Substitutions in a minibinder against a Halobacterial output domain-containing protein

The target was a Halobacterial output domain-containing protein from Actinomycetes, or possibly one domain of it.

Target sequence: MDGYEDRAHLEWWANRSTCLARIPVRLRQAAVPDDRAWDAVVSAPLDSGAREDMQFLIEASPYFTLRFADDSVNEVEVERSGDGSRLRLSAVPET

Starting binder sequence: SEREYQRFVRDAQRFLEEAGGDAPGALFEVLEAMKAAREPEDKRELVAAFERLLAIFRRRMAQ

This is the structural model for those sequences.
Amino acid sequence: MDGYEDRAHLEWWANRSTCLARIPVRLRQAAVPDDRAWDAVVSAPLDSGAREDMQFLIEASPYFTLRFADDSVNEVEVERSGDGSRLRLSAVPET
Amino acid sequence: SEREYQRFVRDAQRFLEEAGGDAPGALFEVLEAMKAAREPEDKRELVAAFERLLAIFRRRMAQ
């Protein structure tokens, strides 16, 4: 995977204690340095059922927790890019 | 109210028992979380999550 070196998980939380998905991804910083964005690829093969489940959750809420290996987190908005195994992640502004 | 919440949980459970394997696993997971939830804020968030997921599931079933 060219340029996708950072390992992380995308987590979909229904509330502060209920996580409905934990998707392993590899990250690359977006080529444009003026925003807080990553390109991501799902690092495990997804069968059609797992892809449908991921889309089901994205449709319910595109906001995921991006959890890095050191346990640090960012809230991100997830968009599918290309064939569904590639994602674009945009940091959500602090309120 | 707590009475309204418990009715919602019972109705949700009955629905998922009837839907069986056709329903996404996430709906069953939220149901179990609703049964275990204690704090009012958690309960409200789980109800909202269940309703959003249910609406998407129903839309897919109608297609």
């Amino acid at each position: 995977m060219d340029g996708y070196e950072d390992r992380a998980h995308l987590e979909w939380w229904a509330n502060r204690s209920t996580c409905l998905a934990r998707i392993p991804v590899r990250l690359r910083q977006a080529a444009v340095p003026d925003d807080r964005a990553w390109d991501a690829v799902v690092s495990a093969p997804l069968d059609s059922g797992a892809r449908e489940d991921m889309q089901f959750l994205i449709e319910a809420s595109p906001y995921f927790t991006l959890r890095f290996a050191d346990d640090s987190v960012n809230e991100v908005e997830v968009e599918r890019s290309g064939d569904g195994s590639r994602l674009r992640l945009s940091a959500v502004p602090e309120t | 109210s707590e009475r309204e919440y418990q009715r919602f949980v019972r109705d949700a459970q009955r629905f998922l028992e009837e839907a069986g394997g056709d329903a996404p696993g996430a709906l069953f997971e939220v149901l179990e979380a609703m049964k275990a939830a204690r704090e009012p804020e958690d309960k409200r968030e789980l109800v909202a999550a269940f309703e959003r997921l249910l609406a998407i599931f129903r839309r897919r079933m109608a297609q």

All structures and effects on binding described here were computed, so they are presumably reasonable estimates but not measurements.

Round 1. The substitution I56F changed a residue in the binder's third helix that had rested against target F56, E59 and A60. The complex was predicted to form less readily, so the starting design remained the parent, the best design so far. The variant could not be placed on the target with confidence, though a phenyl ring may simply have been too bulky so near the target's helix.

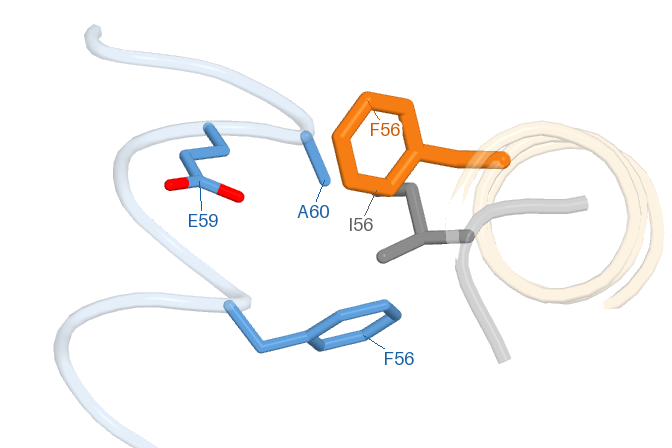
Binder substitution I56F beside target F56, E59 and A60, with the old side chain in gray, the new one in orange and the target's residues in blue. Each close-up shows one of several predicted models, with close polar atoms joined by dashes; the text goes by what most predictions agree on, which may be fewer bonds.

Round 2. P24T replaced a proline in the loop before the binder's second helix, where it had touched target F56. Against the parent, P24T was predicted to lose heavily on binding and was dropped. No reliable bound arrangement emerged. Proline restricts the backbone and offers a nonpolar ring, and threonine may have given up both advantages.

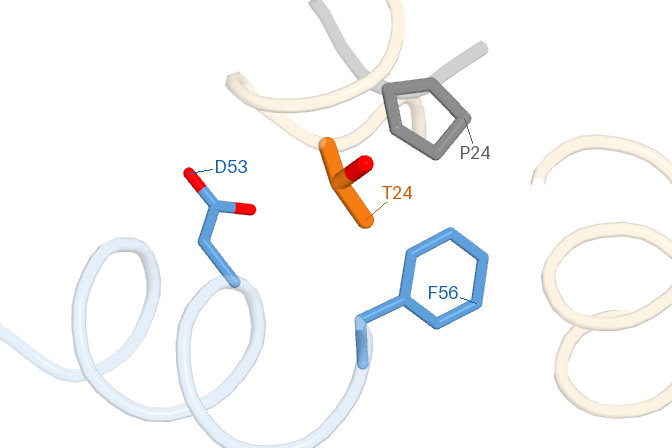
Binder substitution P24T with target D53 and F56.

Round 3. P24V put a small, wholly nonpolar side chain in place of the same proline next to target F56. With P24V, computed binding came out weaker than for the parent, and proline stayed. The binder's placement was again uncertain. Valine resembles threonine in shape but has no hydroxyl, so polarity alone probably did not explain the previous result.

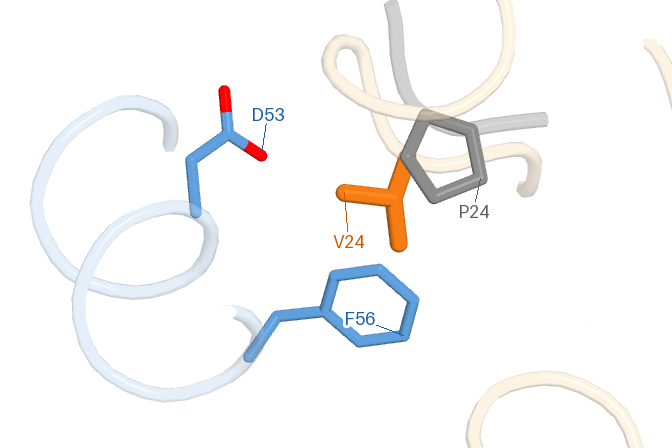
Binder substitution P24V with target D53 and F56.

Round 4. A49T+R52L altered the binder's third helix, where A49 had lain against target A14 and R52 had only grazed target A60. In the model, the pair appeared to leave the binder better at binding the target, and this variant became the parent. Binder T49 touched target W12 and A14 and formed a hydrogen bond to the A14 backbone, while binder L52 settled against target A60. A short polar side chain plausibly suited the target's strand, and leucine its nonpolar alanine, but neither substitution was tested alone.

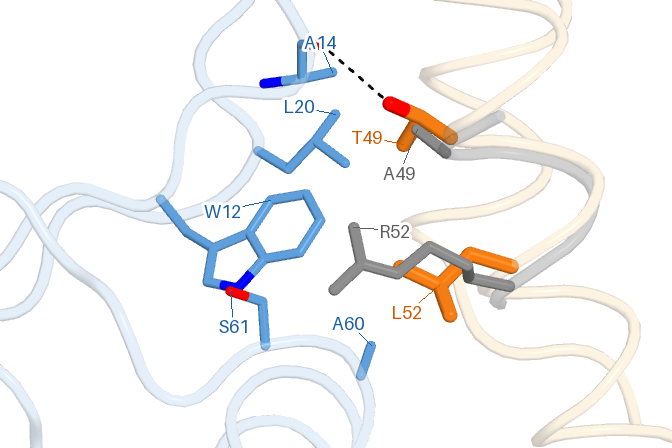
Binder substitutions A49T+R52L with target W12, A14, L20, A60 and S61.

Round 5. P24I exchanged the loop proline that contacted target F56 for a larger hydrophobic residue. The complex was expected to form far less readily than the parent's, and the substitution was discarded. There was no dependable structure from which to read contacts. With threonine, valine and isoleucine all behind, the loop probably relied on proline's geometry or tolerated beta-branched side chains poorly.

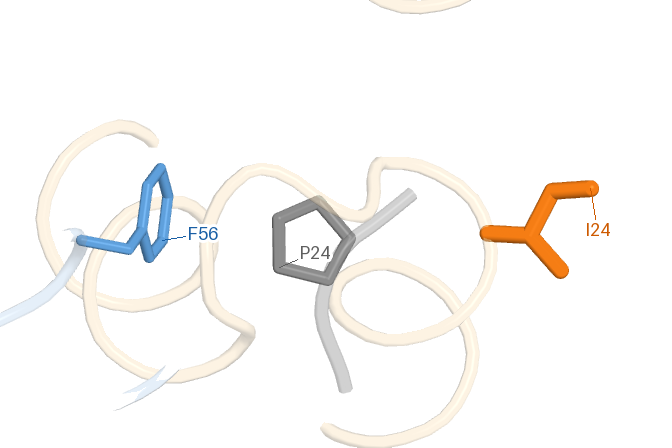
Binder substitution P24I near target F56, with the variant laid onto the parent's pose.

Round 6. A33Q lengthened a residue in the binder's second helix that had sat against target T18. Compared with the parent, it likely lost by a wide margin on modelled binding and was not kept. Binder Q33 still met target T18, but binder L46 lost its contact with target N15. The longer side chain may have wedged apart surfaces that alanine let approach closely.

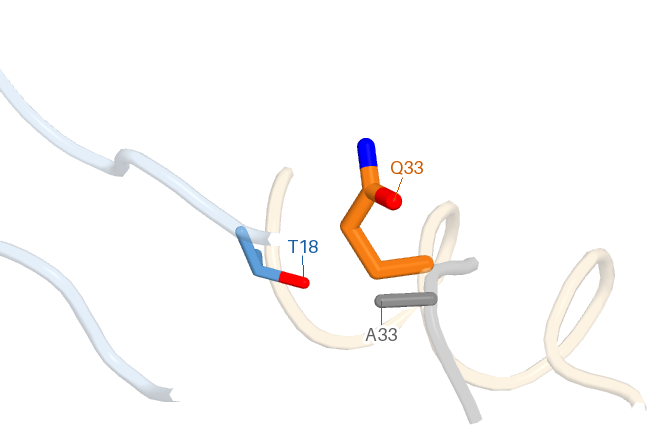
Binder substitution A33Q with target T18.

Round 7. T49W replaced the binder threonine that touched target W12 and A14 and hydrogen-bonded to the A14 backbone. With T49W, predicted binding came out much weaker, so the parent kept threonine. The tryptophan preserved those interactions and also reached target A60 and S61. Elsewhere, the backbone of binder G25 gained a hydrogen bond to target D53 and binder A26 met target L57, while binder L46 left target N15. These contacts did not explain the loss, although fitting in so large a ring may have strained the interface.

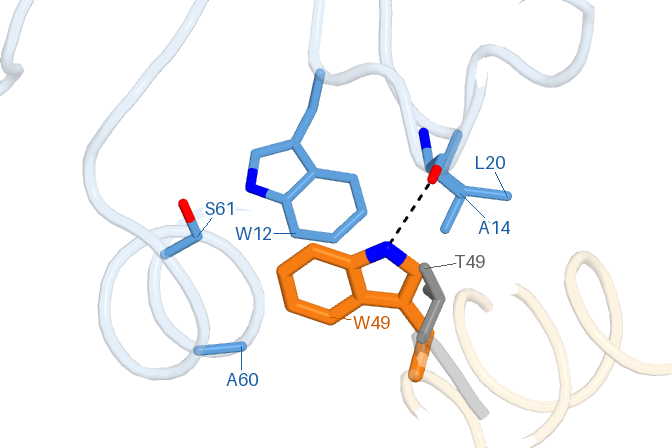
Binder substitution T49W with target W12, A14, L20, A60 and S61.

Round 8. E41D+D42S changed two acidic residues early in the binder's third helix. In the parent, E41 formed a salt bridge with target R16, and D42 only brushed target N15 and R16. The model suggested that the pair left the binder worse at binding, and it was set aside. Binder S42 hydrogen-bonded to target N15, but binder D41 held no stable contact. The shorter acid may have failed to reach target R16, or removing the charge at binder position 42 may have mattered.

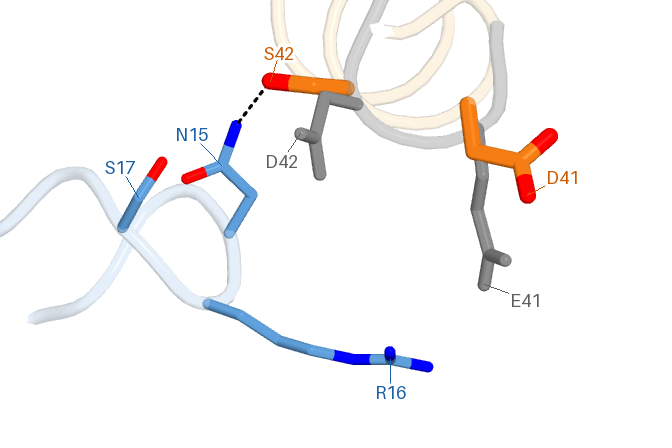
Binder substitutions E41D+D42S with target N15, R16 and S17.

Round 9. L46Y+L52Y replaced two leucines in the binder's third helix, L46 against target N15 and T18, and L52 against target A60. The complex was predicted to form far less readily, and both leucines stayed. Binder Y46 touched target T18, and binder Y52 hydrogen-bonded to the backbone of target A60. However, binder A33 lost target T18, and binder T49 lost both target W12 and its hydrogen bond to target A14. One or both rings probably displaced their neighbours.

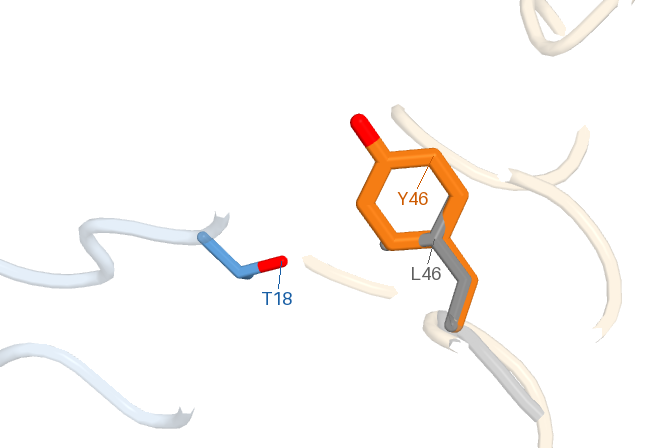
Binder substitution L46Y near target T18, with the parent laid onto the variant's pose.

Round 10. A33N put an amide shorter than glutamine in place of the binder alanine facing target T18. Against the parent, it was expected to lose badly on binding, and alanine was retained. As with glutamine, the contact with target T18 survived while binder L46 parted from target N15. The repetition suggested a spot with little tolerance for added size or polarity.

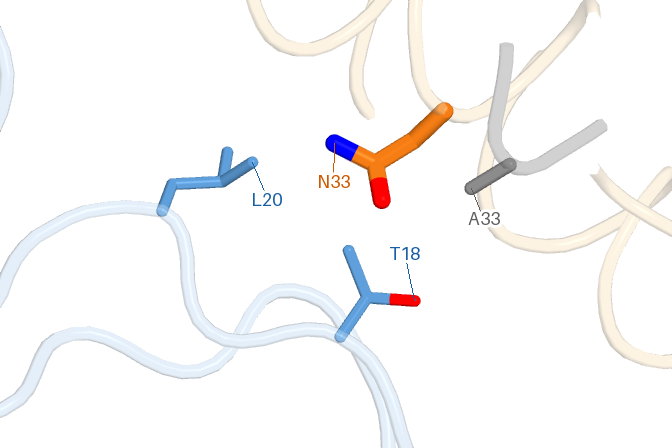
Binder substitution A33N with target T18 and L20.

Round 11. E29R reversed the charge of a residue in the binder's second helix that had leaned on target L20. With E29R, computed binding came out stronger, and the variant became the parent. Binder R29 still lay against target L20, and added a hydrogen bond to its backbone and a salt bridge with target D53. The backbone of binder G25 also hydrogen-bonded to target D53, and binder A26 and L53 reached target L57, although binder R59 lost its salt bridge with target E59. Arginine probably suited the site because its stem could cover the leucine while its charged tip found polar partners.

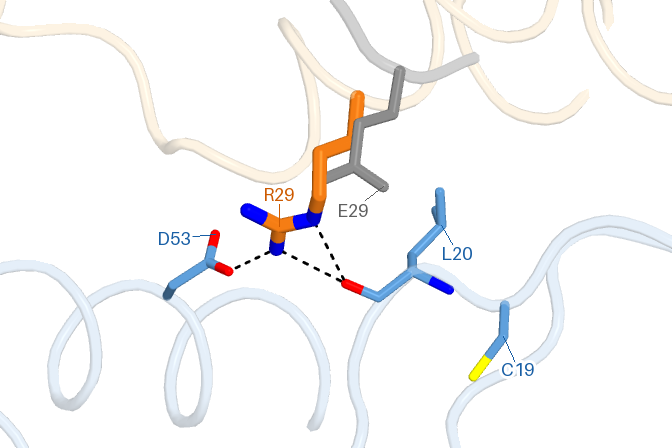
Binder substitution E29R with target C19, L20 and D53.

Round 12. E18V+G21S changed the binder's first helix and the loop after it, at positions with no lasting target contact. In the model, the pair appeared to leave the binder no better or worse at binding, so the parent stood. Neither new residue engaged the target, although the salt bridge between binder R59 and target E59 returned. Both positions were probably too far from the interface to matter much.

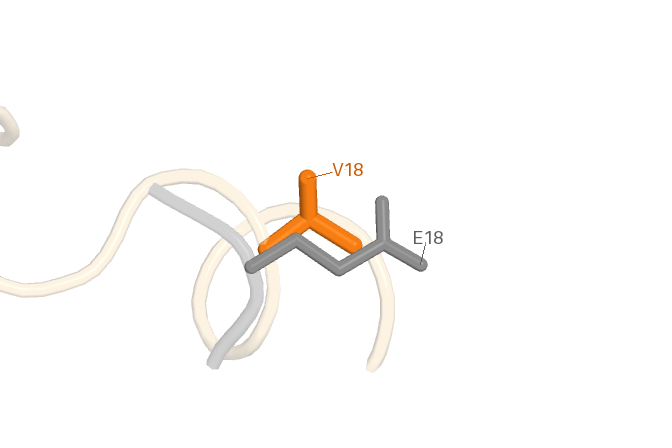
Binder substitution E18V, with no target residue near enough to be drawn.

Round 13. R29E+L46F restored glutamate where binder R29 had engaged target L20 and D53, and enlarged binder L46, which in this parent touched target T18. The complex was predicted to form much less readily, and the pair was rejected. Binder E29 kept only its packing against target L20, while binder F46 touched target N15 and T18. Binder A26 and L53 lost target L57, and binder T49 lost target W12. Given round 11, removing arginine probably explained part of the drop, and the ring may have added crowding.

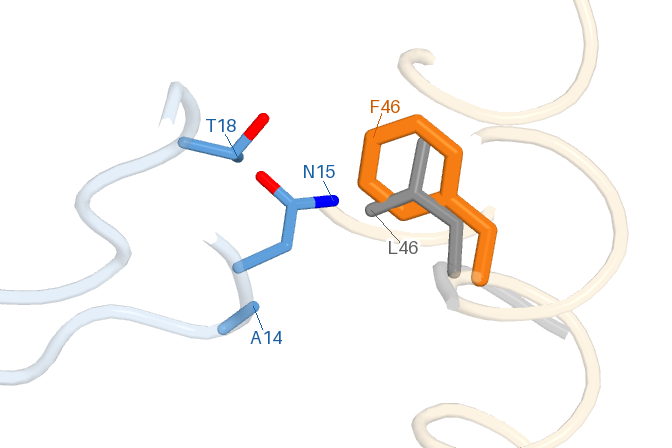
Binder substitution L46F with target A14, N15 and T18.

Round 14. E41R+I56A changed opposite ends of the binder's third helix. E41 had no stable target contact in this parent, whereas I56 lay against target F56, E59 and A60. The pair likely won by a large margin on predicted binding and was carried forward. Binder A56 touched target F56 and A60, and binder L52 and L53 gained target W12, while binder A26 lost target L57 and binder L46 lost target T18. Binder R41 sat near target R16, a pairing of like charges that offered no obvious benefit. Alanine may have let the helix seat more closely, consistent with round 1, but the two effects were not separated.

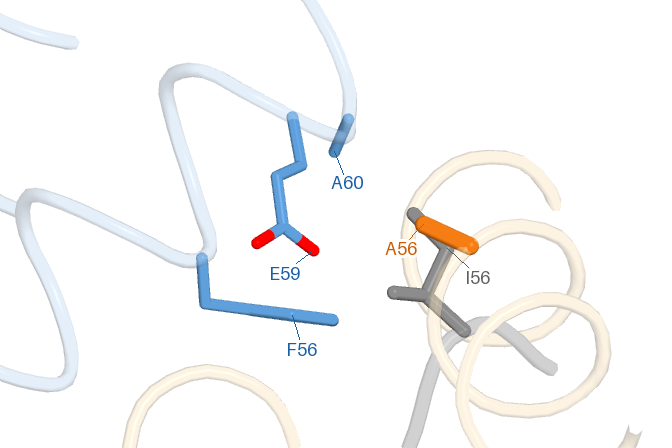
Binder substitution I56A with target F56, E59 and A60.

Round 15. L53Y+R60I altered the binder's third helix, where L53 had contacted target W12, F56 and L57, and R60 had lain on target F56 while forming a salt bridge with target E59. Modelled binding came out far weaker than for the parent, which was kept. Binder Y53 hydrogen-bonded to target W12 and touched target F56, L57 and A60, while binder I60 retained only target F56. New hydrogen bonds linked binder D42 to target N15 and S17, and binder E45 to target N15, but binder T49 and L52 both lost target W12. Disturbed packing around that tryptophan, the missing salt bridge, or both may have outweighed the gains.

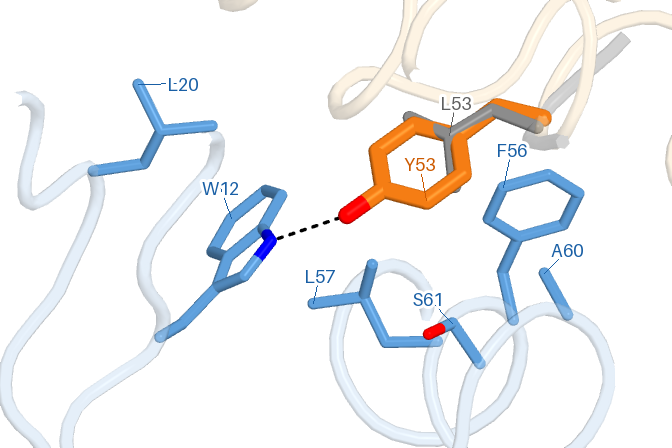
Binder substitution L53Y with target W12, L20, F56, L57, A60 and S61.

Round 16. F8L+A56T replaced binder F8, a first-helix residue without a consistent target contact, and binder A56, which touched target F56 and A60. The model left the binder looking about as good at binding as before, and the parent was unchanged. Binder L8 stayed out of the interface, while binder T56 met target F56, E59 and A60. Binder A26 regained target L57, and binder L52 regained target A60. Threonine was apparently small enough to fit, though the added contacts brought no evident advantage.

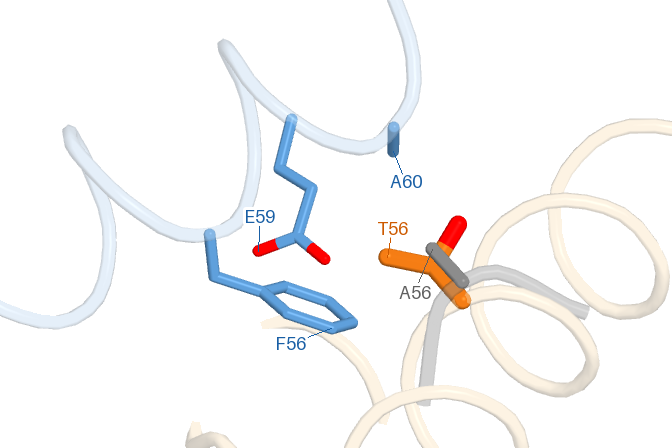
Binder substitution A56T with target F56, E59 and A60.

Round 17. D42K reversed a charge early in the binder's third helix, where aspartate had made only glancing contact with target N15. The complex was expected to form far less readily, and aspartate stayed. Binder K42 scarcely reached target T18, and binder R29 no longer rested against target L20. Those changes hardly explained so large a loss, but another positive charge near binder R41 and target R16 may have been unfavorable.

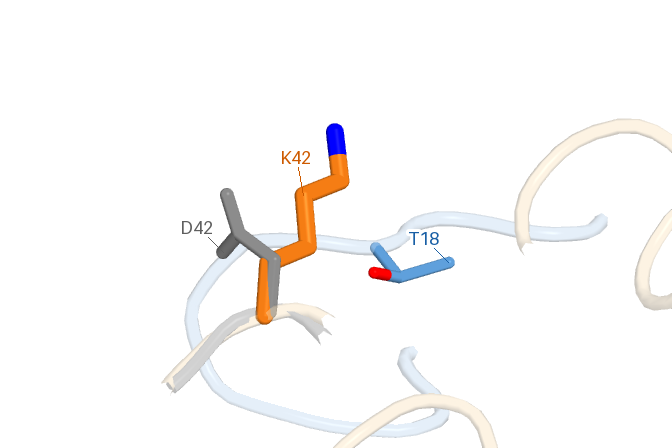
Binder substitution D42K near target T18, with the parent laid onto the variant's pose.

The best design overall came from round 14 and carried E29R+E41R+A49T+R52L+I56A. Its predicted binding was far better than that of the starting design, and its interface was modelled with confidence.

Final binder sequence: SEREYQRFVRDAQRFLEEAGGDAPGALFRVLEAMKAAREPRDKRELVATFELLLAAFRRRMAQ

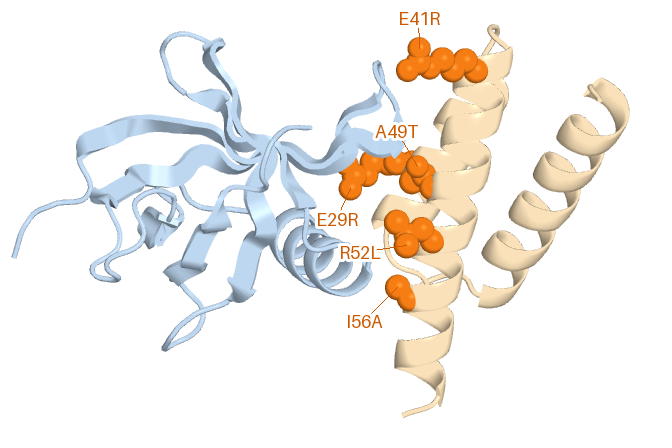
The whole final complex, with the target in pale blue, the binder in pale orange and the side chains that differ from the start as orange spheres.

Against this target, the predictions favored compact, mostly nonpolar side chains over the patch formed by target W12, F56, L57 and A60. Binder P24, A26, L52, L53, A56 and F57 covered it, with proline preferred at position 24 and a small residue, alanine or apparently threonine, at 56. Along the target's strands, the favored design placed binder V30 on target L20, binder A33 on target T18, and binder E45 and L46 on target N15.

The favored polar contacts came from a long, positive side chain at binder position 29, reaching target D53 and the L20 backbone, and from threonine at binder position 49, bonded to the backbone of target A14. The backbone of binder G25 also engaged target D53, and binder R60 paired with target E59. Within the binder, the predictions argued against beta-branched residues at 24, amides at 33, lysine at 42, tryptophan at 49 and phenylalanine at 56. Aromatic rings at 46, 52 and 53 also looked unfavorable, although they were tested only in paired substitutions.